# Fitting a minibinder to a CinA family protein

A surface that mixes oily side chains with charged ones poses a chemical problem. Covering the oily groups is favorable, but covering a charge strips away its water, a cost that needs repaying. This site, on a CinA family protein from Muribaculaceae, has such a mixture, spread over helices, strands and loops.

Target sequence: MLATEDLTPAQILLQECRKRGLTLATAESCTGGNIAHEITLVPGSSDVFVGSVVSYSNGIKTGVLGVSAKTLNDNGAVSLPVVREMSAGALRVTGAKVAIATSGIAGPGGGSEAKPVGTVCISTSVITTKGTLSRAETFHFAGTRQRIIESATTRALIKAIKHLRSV

The starting design, a 70-residue minibinder with three helices: SLRRAFRRVLRAFRRIIRNVKSKTQYVELMLEYDSAREAFRRAARAAGLSEDAFEEVLPYMDDEIEEVAQ

Backbone model:
């Protein structure tokens, strides 16, 4: 038997999806498509990964993903309610069974006292036989704009792996 | 208990910053850390603590972990 491989988070996520017969999509704001990029670097990912919406503006969040204007107005784009609606919207738009969504402040500007630079909300939604299970969490990453995007990407992939292993 | 849940978070945190040897091991340690964080959040809520109270501790640990991921 081959030695244990040193698998990336994207490779592990794709294995988890294949094992369960589930397809995968993303809805990305601050990460700008970086999650989708990491997934597509894996050869054969198209058997699982169906697509991505890069919902960088609020207009794309509402118009494509179906995030409600009230949710955006009440909570701001970087919030658990908005990111939950983003992942749910990705499931609907793409037909995928698993969705990952990110919304955050990569900086160097755009932060506030309540939501400083590095604040990133991440949601995962999984369709099961008993319904759609959704999880969301706020993270606080440090570093440059690029570092924050990379950290959010890795953490989003890990969160999806955990969610799939728990269903 | 809240103390036990926090010790679990600390143990998982320390394993990441001290002992990680591969990308696969990093993923597995991060999964345990995330599970421990979730258990800690549940225990804090059961003890009557607000969301704000435990958000003071976790971001510091997350920041240290991201430094190691480099």
């Amino acid at each position: 038997m081959l030695a244990t491989e040193d698998l990336t988070p994207a490779q592990i996520l794709l294995q988890e999806c294949r094992k369960r017969g589930l397809t995968l999509a993303t809805a990305e704001s601050c990460t700008g498509g970086n999650i989708a990029h990491e997934i597509t670097l894996v050869p054969g990912s198209s058997d699982v990964f169906v697509g991505s919406v890069v919902s960088y503006s609020n207009g794309i969040k509402t118009g494509v993903l179906g995030v409600s204007a009230k949710t955006l107005n009440d909570n701001g784009a970087v919030s658990l309610p908005v990111v939950r609606e983003m992942s749910a919207g990705a499931l609907r738009v793409t037909g995928a069974k698993v969705a990952i969504a990110t919304s955050g402040i990569a900086g160097p500007g755009g932060g506030s006292e309540a939501k400083p630079v590095g604040t990133v909300c991440i949601s995962t939604s999984v369709i099961t036989t008993k319904g759609t299970l959704s999880r969301a969490e706020t993270f606080h990453f440090a570093g440059t704009r690029q570092r924050i995007i990379e950290s959010a990407t890795t953490r989003a992939l890990i969160k999806a792996i955990k969610h799939l292993r728990s269903v | 208990s809240l103390r036990r849940a926090f010790r679990r978070v600390l143990r998982a945190f320390r394993r990441i910053i001290r002992n990680v040897k591969s990308k696969t091991q990093y993923v597995e340690l991060m999964l345990e850390y995330d599970s421990a964080r979730e258990a800690f959040r549940r225990a804090a809520r059961a003890a009557g603590l607000s969301e704000d109270a435990f958000e003071e501790v976790l971001p510091y640990m997350d920041d240290e972990i991201e430094e190691v991921a480099q």

All structures and binding outcomes here come from computation, and none has been measured. At each step, a script makes one or more substitutions in the best design so far, called the parent.

## Binder helices 2 and 3

Q: Step 1 is D62→L in binder helix 3. The starting design has no reliable placement on the target, so D62 has no assignable partners. What does trading an acid for leucine do?

A: The modelled interface deteriorates, and the parent stays. The variant cannot be placed reliably either, so contacts offer no explanation.

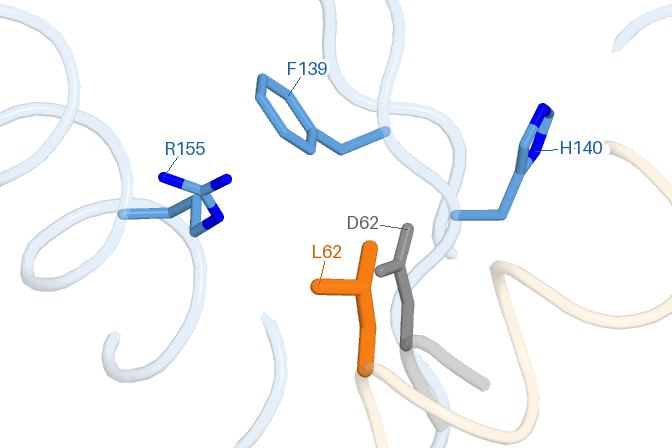
D62→L, with the old side chain in gray, the new one in orange, and target F139, H140 and R155 in blue. Here and below, any dashes link polar atoms that lie close in one sampled model; the text goes by what most predictions agree on, which may be fewer bonds.

Q: Step 2, Y26→E, replaces a helix 2 aromatic whose partners are likewise unknown. How does an acid fare?

A: It is expected to hurt, so Y26 remains. The binding geometry is still unresolved, leaving the cause open.

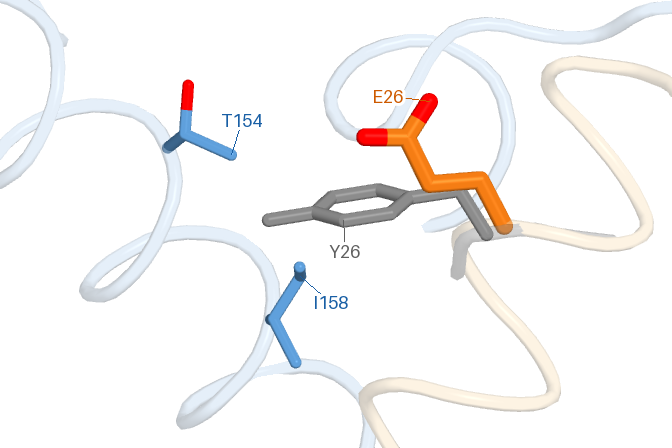
Y26→E beside target T154 and I158.

Q: Step 3, E66→D, shortens a helix 3 acid, also without defined partners, by one carbon. Does that matter?

A: The modelled interface improves, and this becomes the parent. The binder now has a credible placement, with D66 against target F141 and forming a salt bridge, a close pairing of opposite charges, with target R155. The shorter side chain may hold its charge in a better position for the arginine.

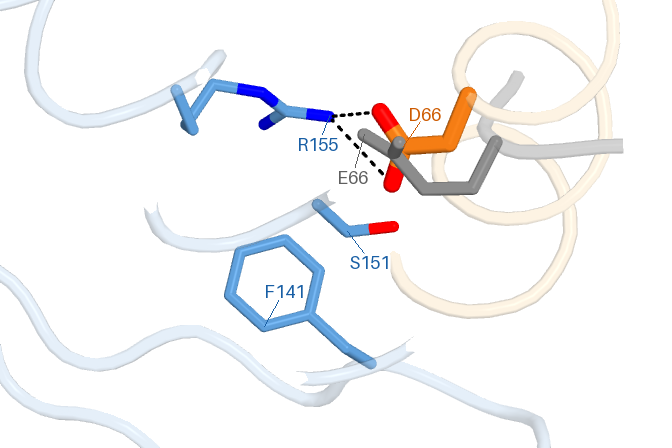
E66→D with target F141, S151 and R155.

Q: Binder L31 rests against target I161 and K162. What happens with L31→I in step 4?

A: The substitution is expected to help and is kept. I31 has the same partners, while binder D66 gains contact with target S151 and binder D34 loses contact with target K159. Isoleucine branches closer to the backbone, which may fit this patch better.

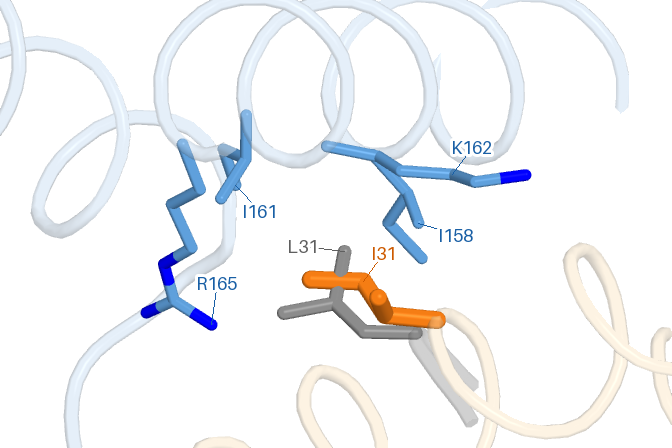
L31→I among target I158, I161, K162 and R165.

Q: Binder D63 only grazes target H140, F141 and A142. What comes of step 5, D63→T?

A: The modelled interface improves, so T63 carries forward. It just brushes target A142, and the salt bridge from binder R37 to target E137 disappears. These contacts do not explain the gain, though shedding an unpaired charge near the interface could contribute.

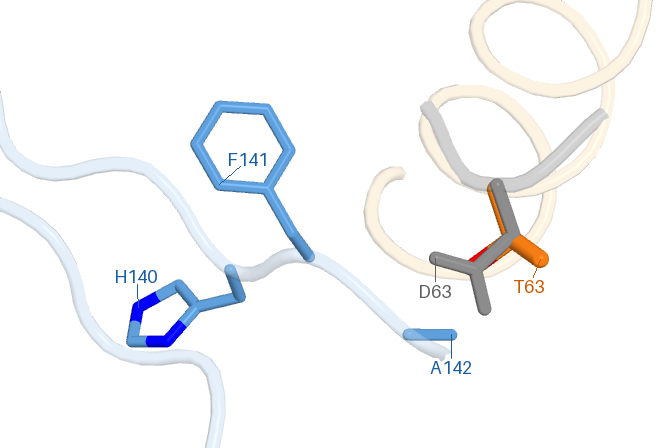
D63→T near target H140, F141 and A142.

## The target's N-terminal loop and the surrounding binder framework

Q: Binder K23 makes a backbone hydrogen bond to target D6 and lies against D6 and T8. How does step 6, K23→P, turn out?

A: It is expected to hurt and is dropped. P23 still touches D6 but loses the hydrogen bond and the T8 contact, although binder R37 regains target E137. Proline has no backbone NH to donate and lacks lysine's reach and charge, any of which may matter.

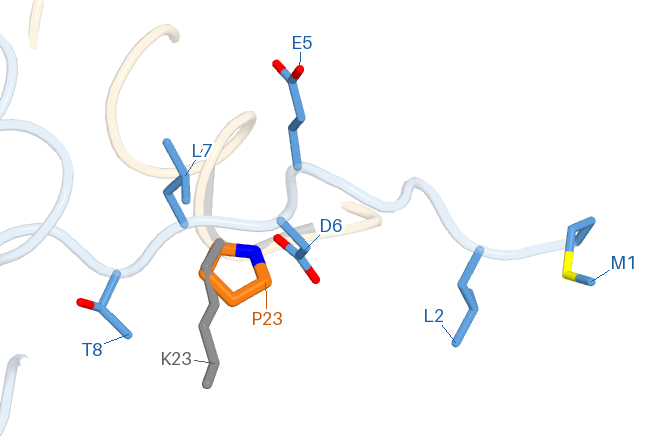
K23→P with target E5, D6, L7 and T8.

Q: F13, in binder helix 1, has no lasting contact with the target. What follows from F13→L in step 7?

A: The modelled interface deteriorates sharply, and F13 stays. L13 also makes no lasting contact, but binder D66 and E67 lose their salt bridges to target R155 and R147, respectively. New contacts, including binder P59 with target H140, do not compensate. Phenylalanine may support the internal packing that positions helix 3.

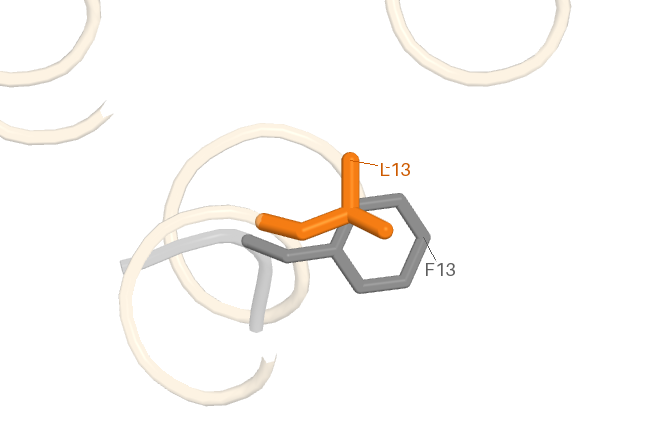
F13→L, with no target residue near enough to draw.

Q: Step 8 is R41→I/P59→Y, in helices 2 and 3. Neither original residue consistently touches the target. What does the pair do?

A: Together they are expected to help, and both enter the parent. Y59 settles against target H140, I41 finds no steady partner, and binder R37 again pairs with target E137. The aromatic contact or the removal of a helical proline could be useful, but neither substitution is tested alone, so neither can take the credit.

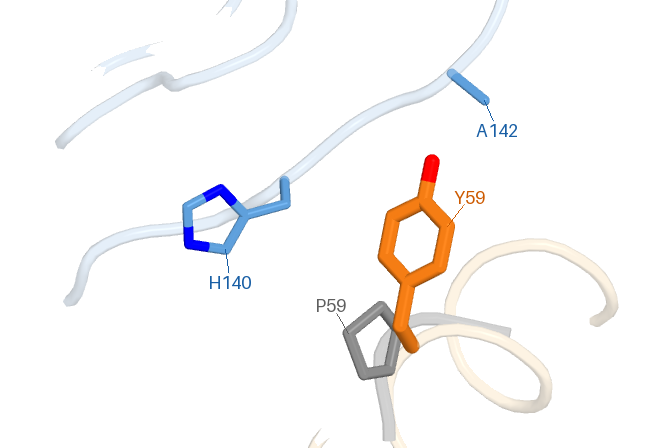
P59→Y beside target H140 and A142.

Q: In this parent, binder K23 still hydrogen-bonds to target D6 and touches D6 and T8. How does K23→P fare here, in step 9?

A: The modelled interface deteriorates greatly, so lysine remains. Proline again keeps only its packing against D6. Binder Y26 shifts from target I158 to T154, and binder D34 pairs with target K159, suggesting that a looser hold on the loop lets helix 2 move.

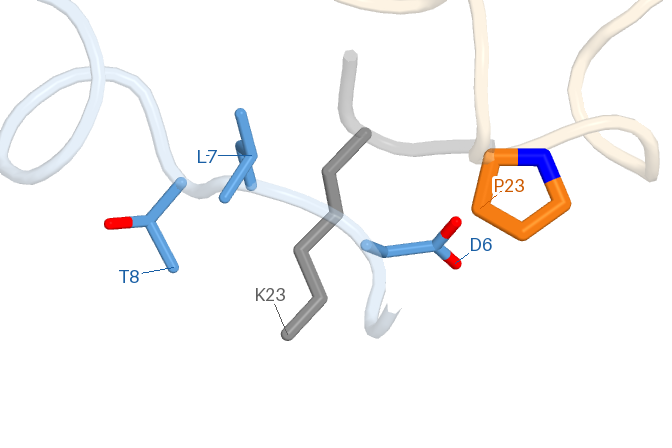
K23→P with target D6, L7 and T8.

Q: Step 10, D52→A, removes a helix 3 acid with no regular target partner. What is the effect?

A: The modelled interface is essentially unchanged, and the parent is retained. A52 has no regular partner either, which probably explains the indifference.

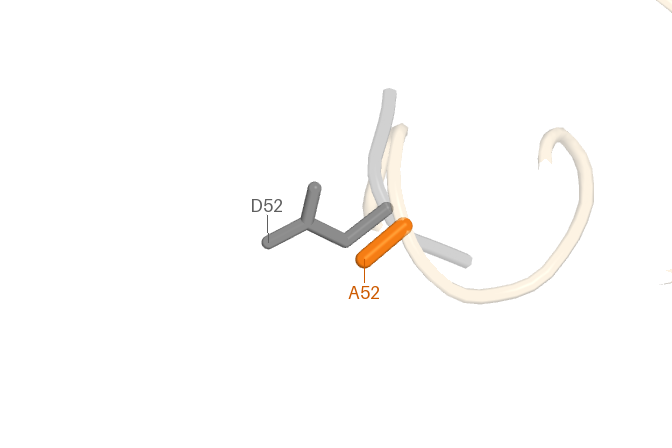
D52→A, with no target residue within drawing distance.

Q: Step 11 is K23→N. What happens when a short, neutral amide replaces the lysine lying along target D6 and T8?

A: It is expected to hurt badly and is discarded. N23 keeps the backbone hydrogen bond to D6 and adds a side-chain one, but misses T8. Binder V27 also loses target I158, and binder D66 its bridge to target R155. Proline and asparagine both give up the T8 contact and the positive charge, so lysine's value probably goes beyond its backbone bond.

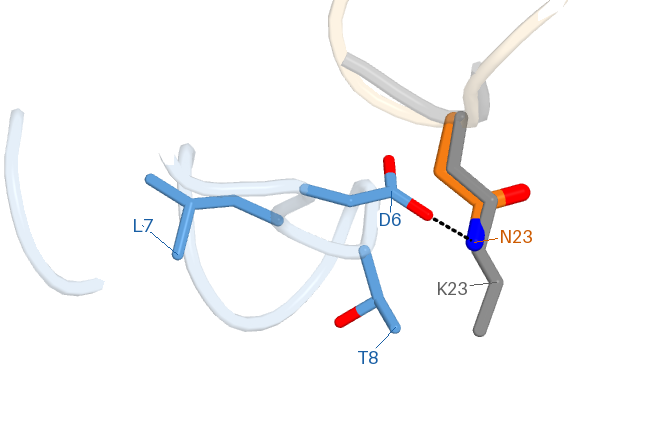
K23→N next to target D6, L7 and T8.

## The target's helical face and its rim

Q: Binder V27 nestles among target P9, I12 and I158. What does V27→E do in step 12?

A: The modelled interface deteriorates severely, and valine stays. The variant no longer has a dependable placement. The likely cause is the cost of burying a carboxylate among hydrocarbon side chains that cannot replace its water.

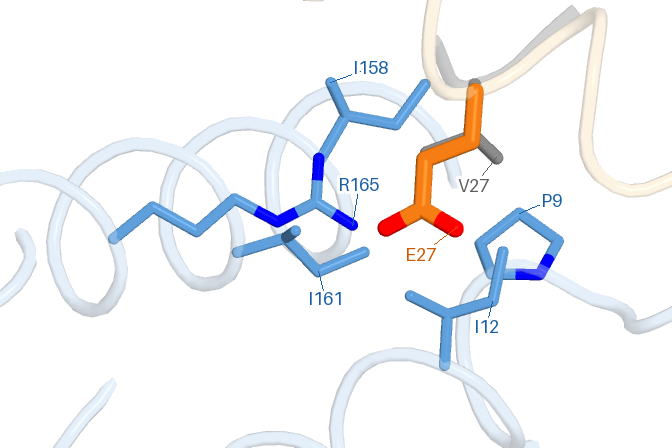
V27→E, laid onto the parent's pose, with target P9, I12, I158, I161 and R165.

Q: Q70, at the binder's C-terminus, skims target R147. How does step 13, Q70→M, compare?

A: It is expected to make little difference and is not adopted. M70 lies against target R147 and E150, but contacts from a presumably mobile chain end may be worth little.

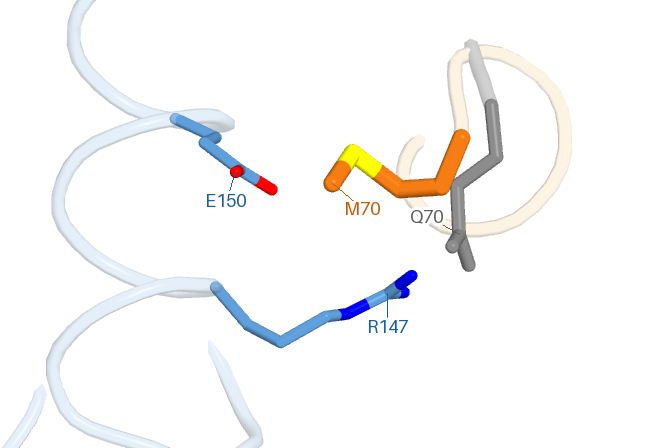
Q70→M with target R147 and E150.

Q: Binder E28 forms a salt bridge with target R165. What is the result of E28→V in step 14?

A: The modelled interface deteriorates markedly, so E28 is retained. V28 finds no steady partner. Binder K23 loses target T8, binder T24 its backbone-to-backbone bond with target L7, and binder Y26 its contact with target I158. Binder R37 also approaches the like-charged target R155. Despite some new contacts elsewhere, the pattern suggests that the E28 bridge helps align helix 2.

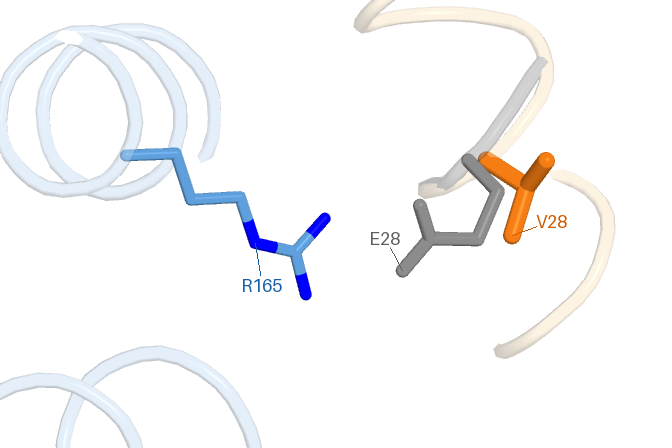
E28→V opposite target R165.

Q: Binder I31 sits against target I161 and K162. What about I31→T, step 15?

A: This is expected to hurt considerably and is rejected. T31 keeps K162 but loses I161. Threonine branches like isoleucine but is smaller and polar. Since leucine also reaches I161, the position seems to need hydrophobic bulk first, with shape as a refinement.

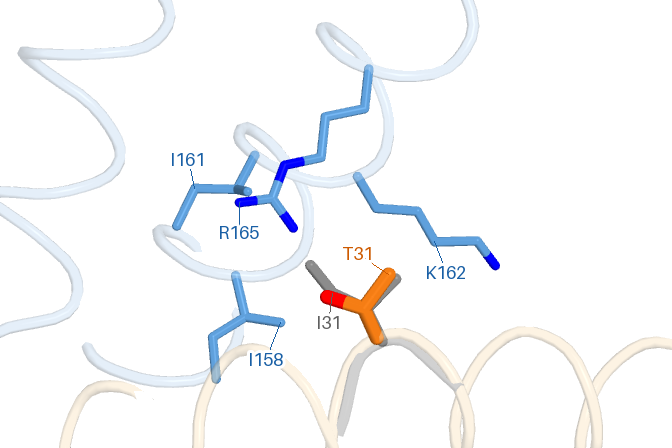
I31→T among target I158, I161, K162 and R165.

## The end of binder helix 3

Q: Binder A69 makes only glancing contact with target T154. Does the longer side chain of step 16, A69→Q, change anything?

A: The modelled interface holds about level, and alanine stays. Q69 also just brushes T154, so the added length apparently finds nothing useful.

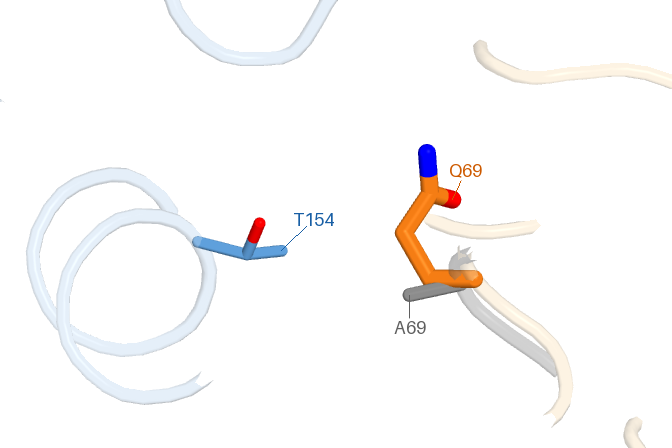
A69→Q near target T154.

Q: Step 17 is S22→G/D66→E. Binder S22, in a loop, lightly touches target D6, while binder D66 contacts target F141 and pairs with R155. How does the combination fare?

A: It is expected to hurt, and neither substitution is kept. G22 still grazes D6, but E66 trades F141 and R155 for a hydrogen bond to target S151. Binder R37 loses target E137, and binder Y59 loses target H140. This agrees with the preference for aspartate in step 3, although glycine's flexibility may share the blame.

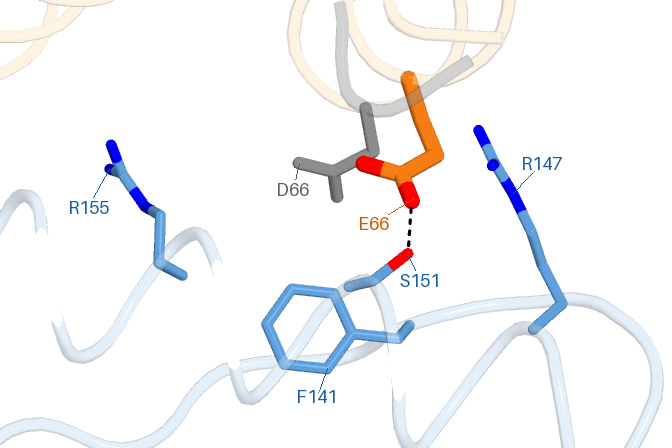
D66→E with target F141, R147, S151 and R155.

## The whole interface

The best design is the parent from step 8, carrying L31→I/R41→I/P59→Y/D63→T/E66→D. Its modelled interface improves greatly on the start and is predicted with confidence.

Final sequence: SLRRAFRRVLRAFRRIIRNVKSKTQYVELMIEYDSAREAFIRAARAAGLSEDAFEEVLYYMDTEIDEVAQ

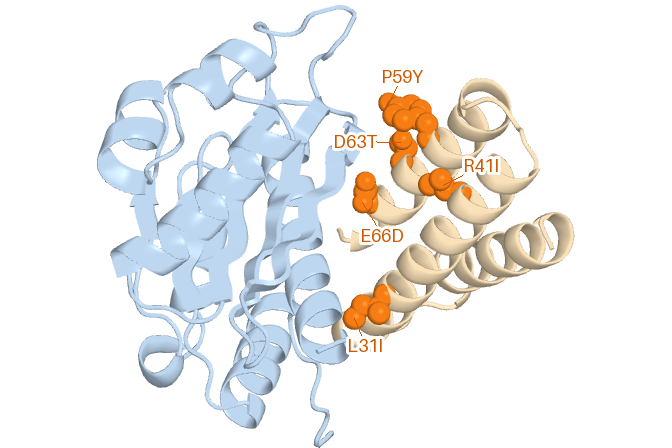
The final complex, with the target in pale blue, the binder in pale orange, and side chains that differ from the start as orange spheres.

The predictions favor a hydrophobic center on binder helix 2. V27 meets target P9, I12 and I158, I31 reaches target I161, and Y26 and M30 help cover target I158. Beside this center, binder K23 and T24 hold the target's D6 to T8 loop through hydrogen bonds and packing, with the long, positive lysine preferred at 23.

Around it, they favor complementary charges: binder E28 with target R165, D34 and E38 with target K162, and R37 with target E137. Helix 3 adds a short acid at 66 for target R155, E67 for target R147, and Y59 against target H140, though that tyrosine is tested only alongside I41.

They disfavor a charge at binder position 27, a small polar residue at 31, loss of the acid at 28, and proline or asparagine at 23. They also favor keeping the aromatic F13, which appears to matter without consistently touching the target.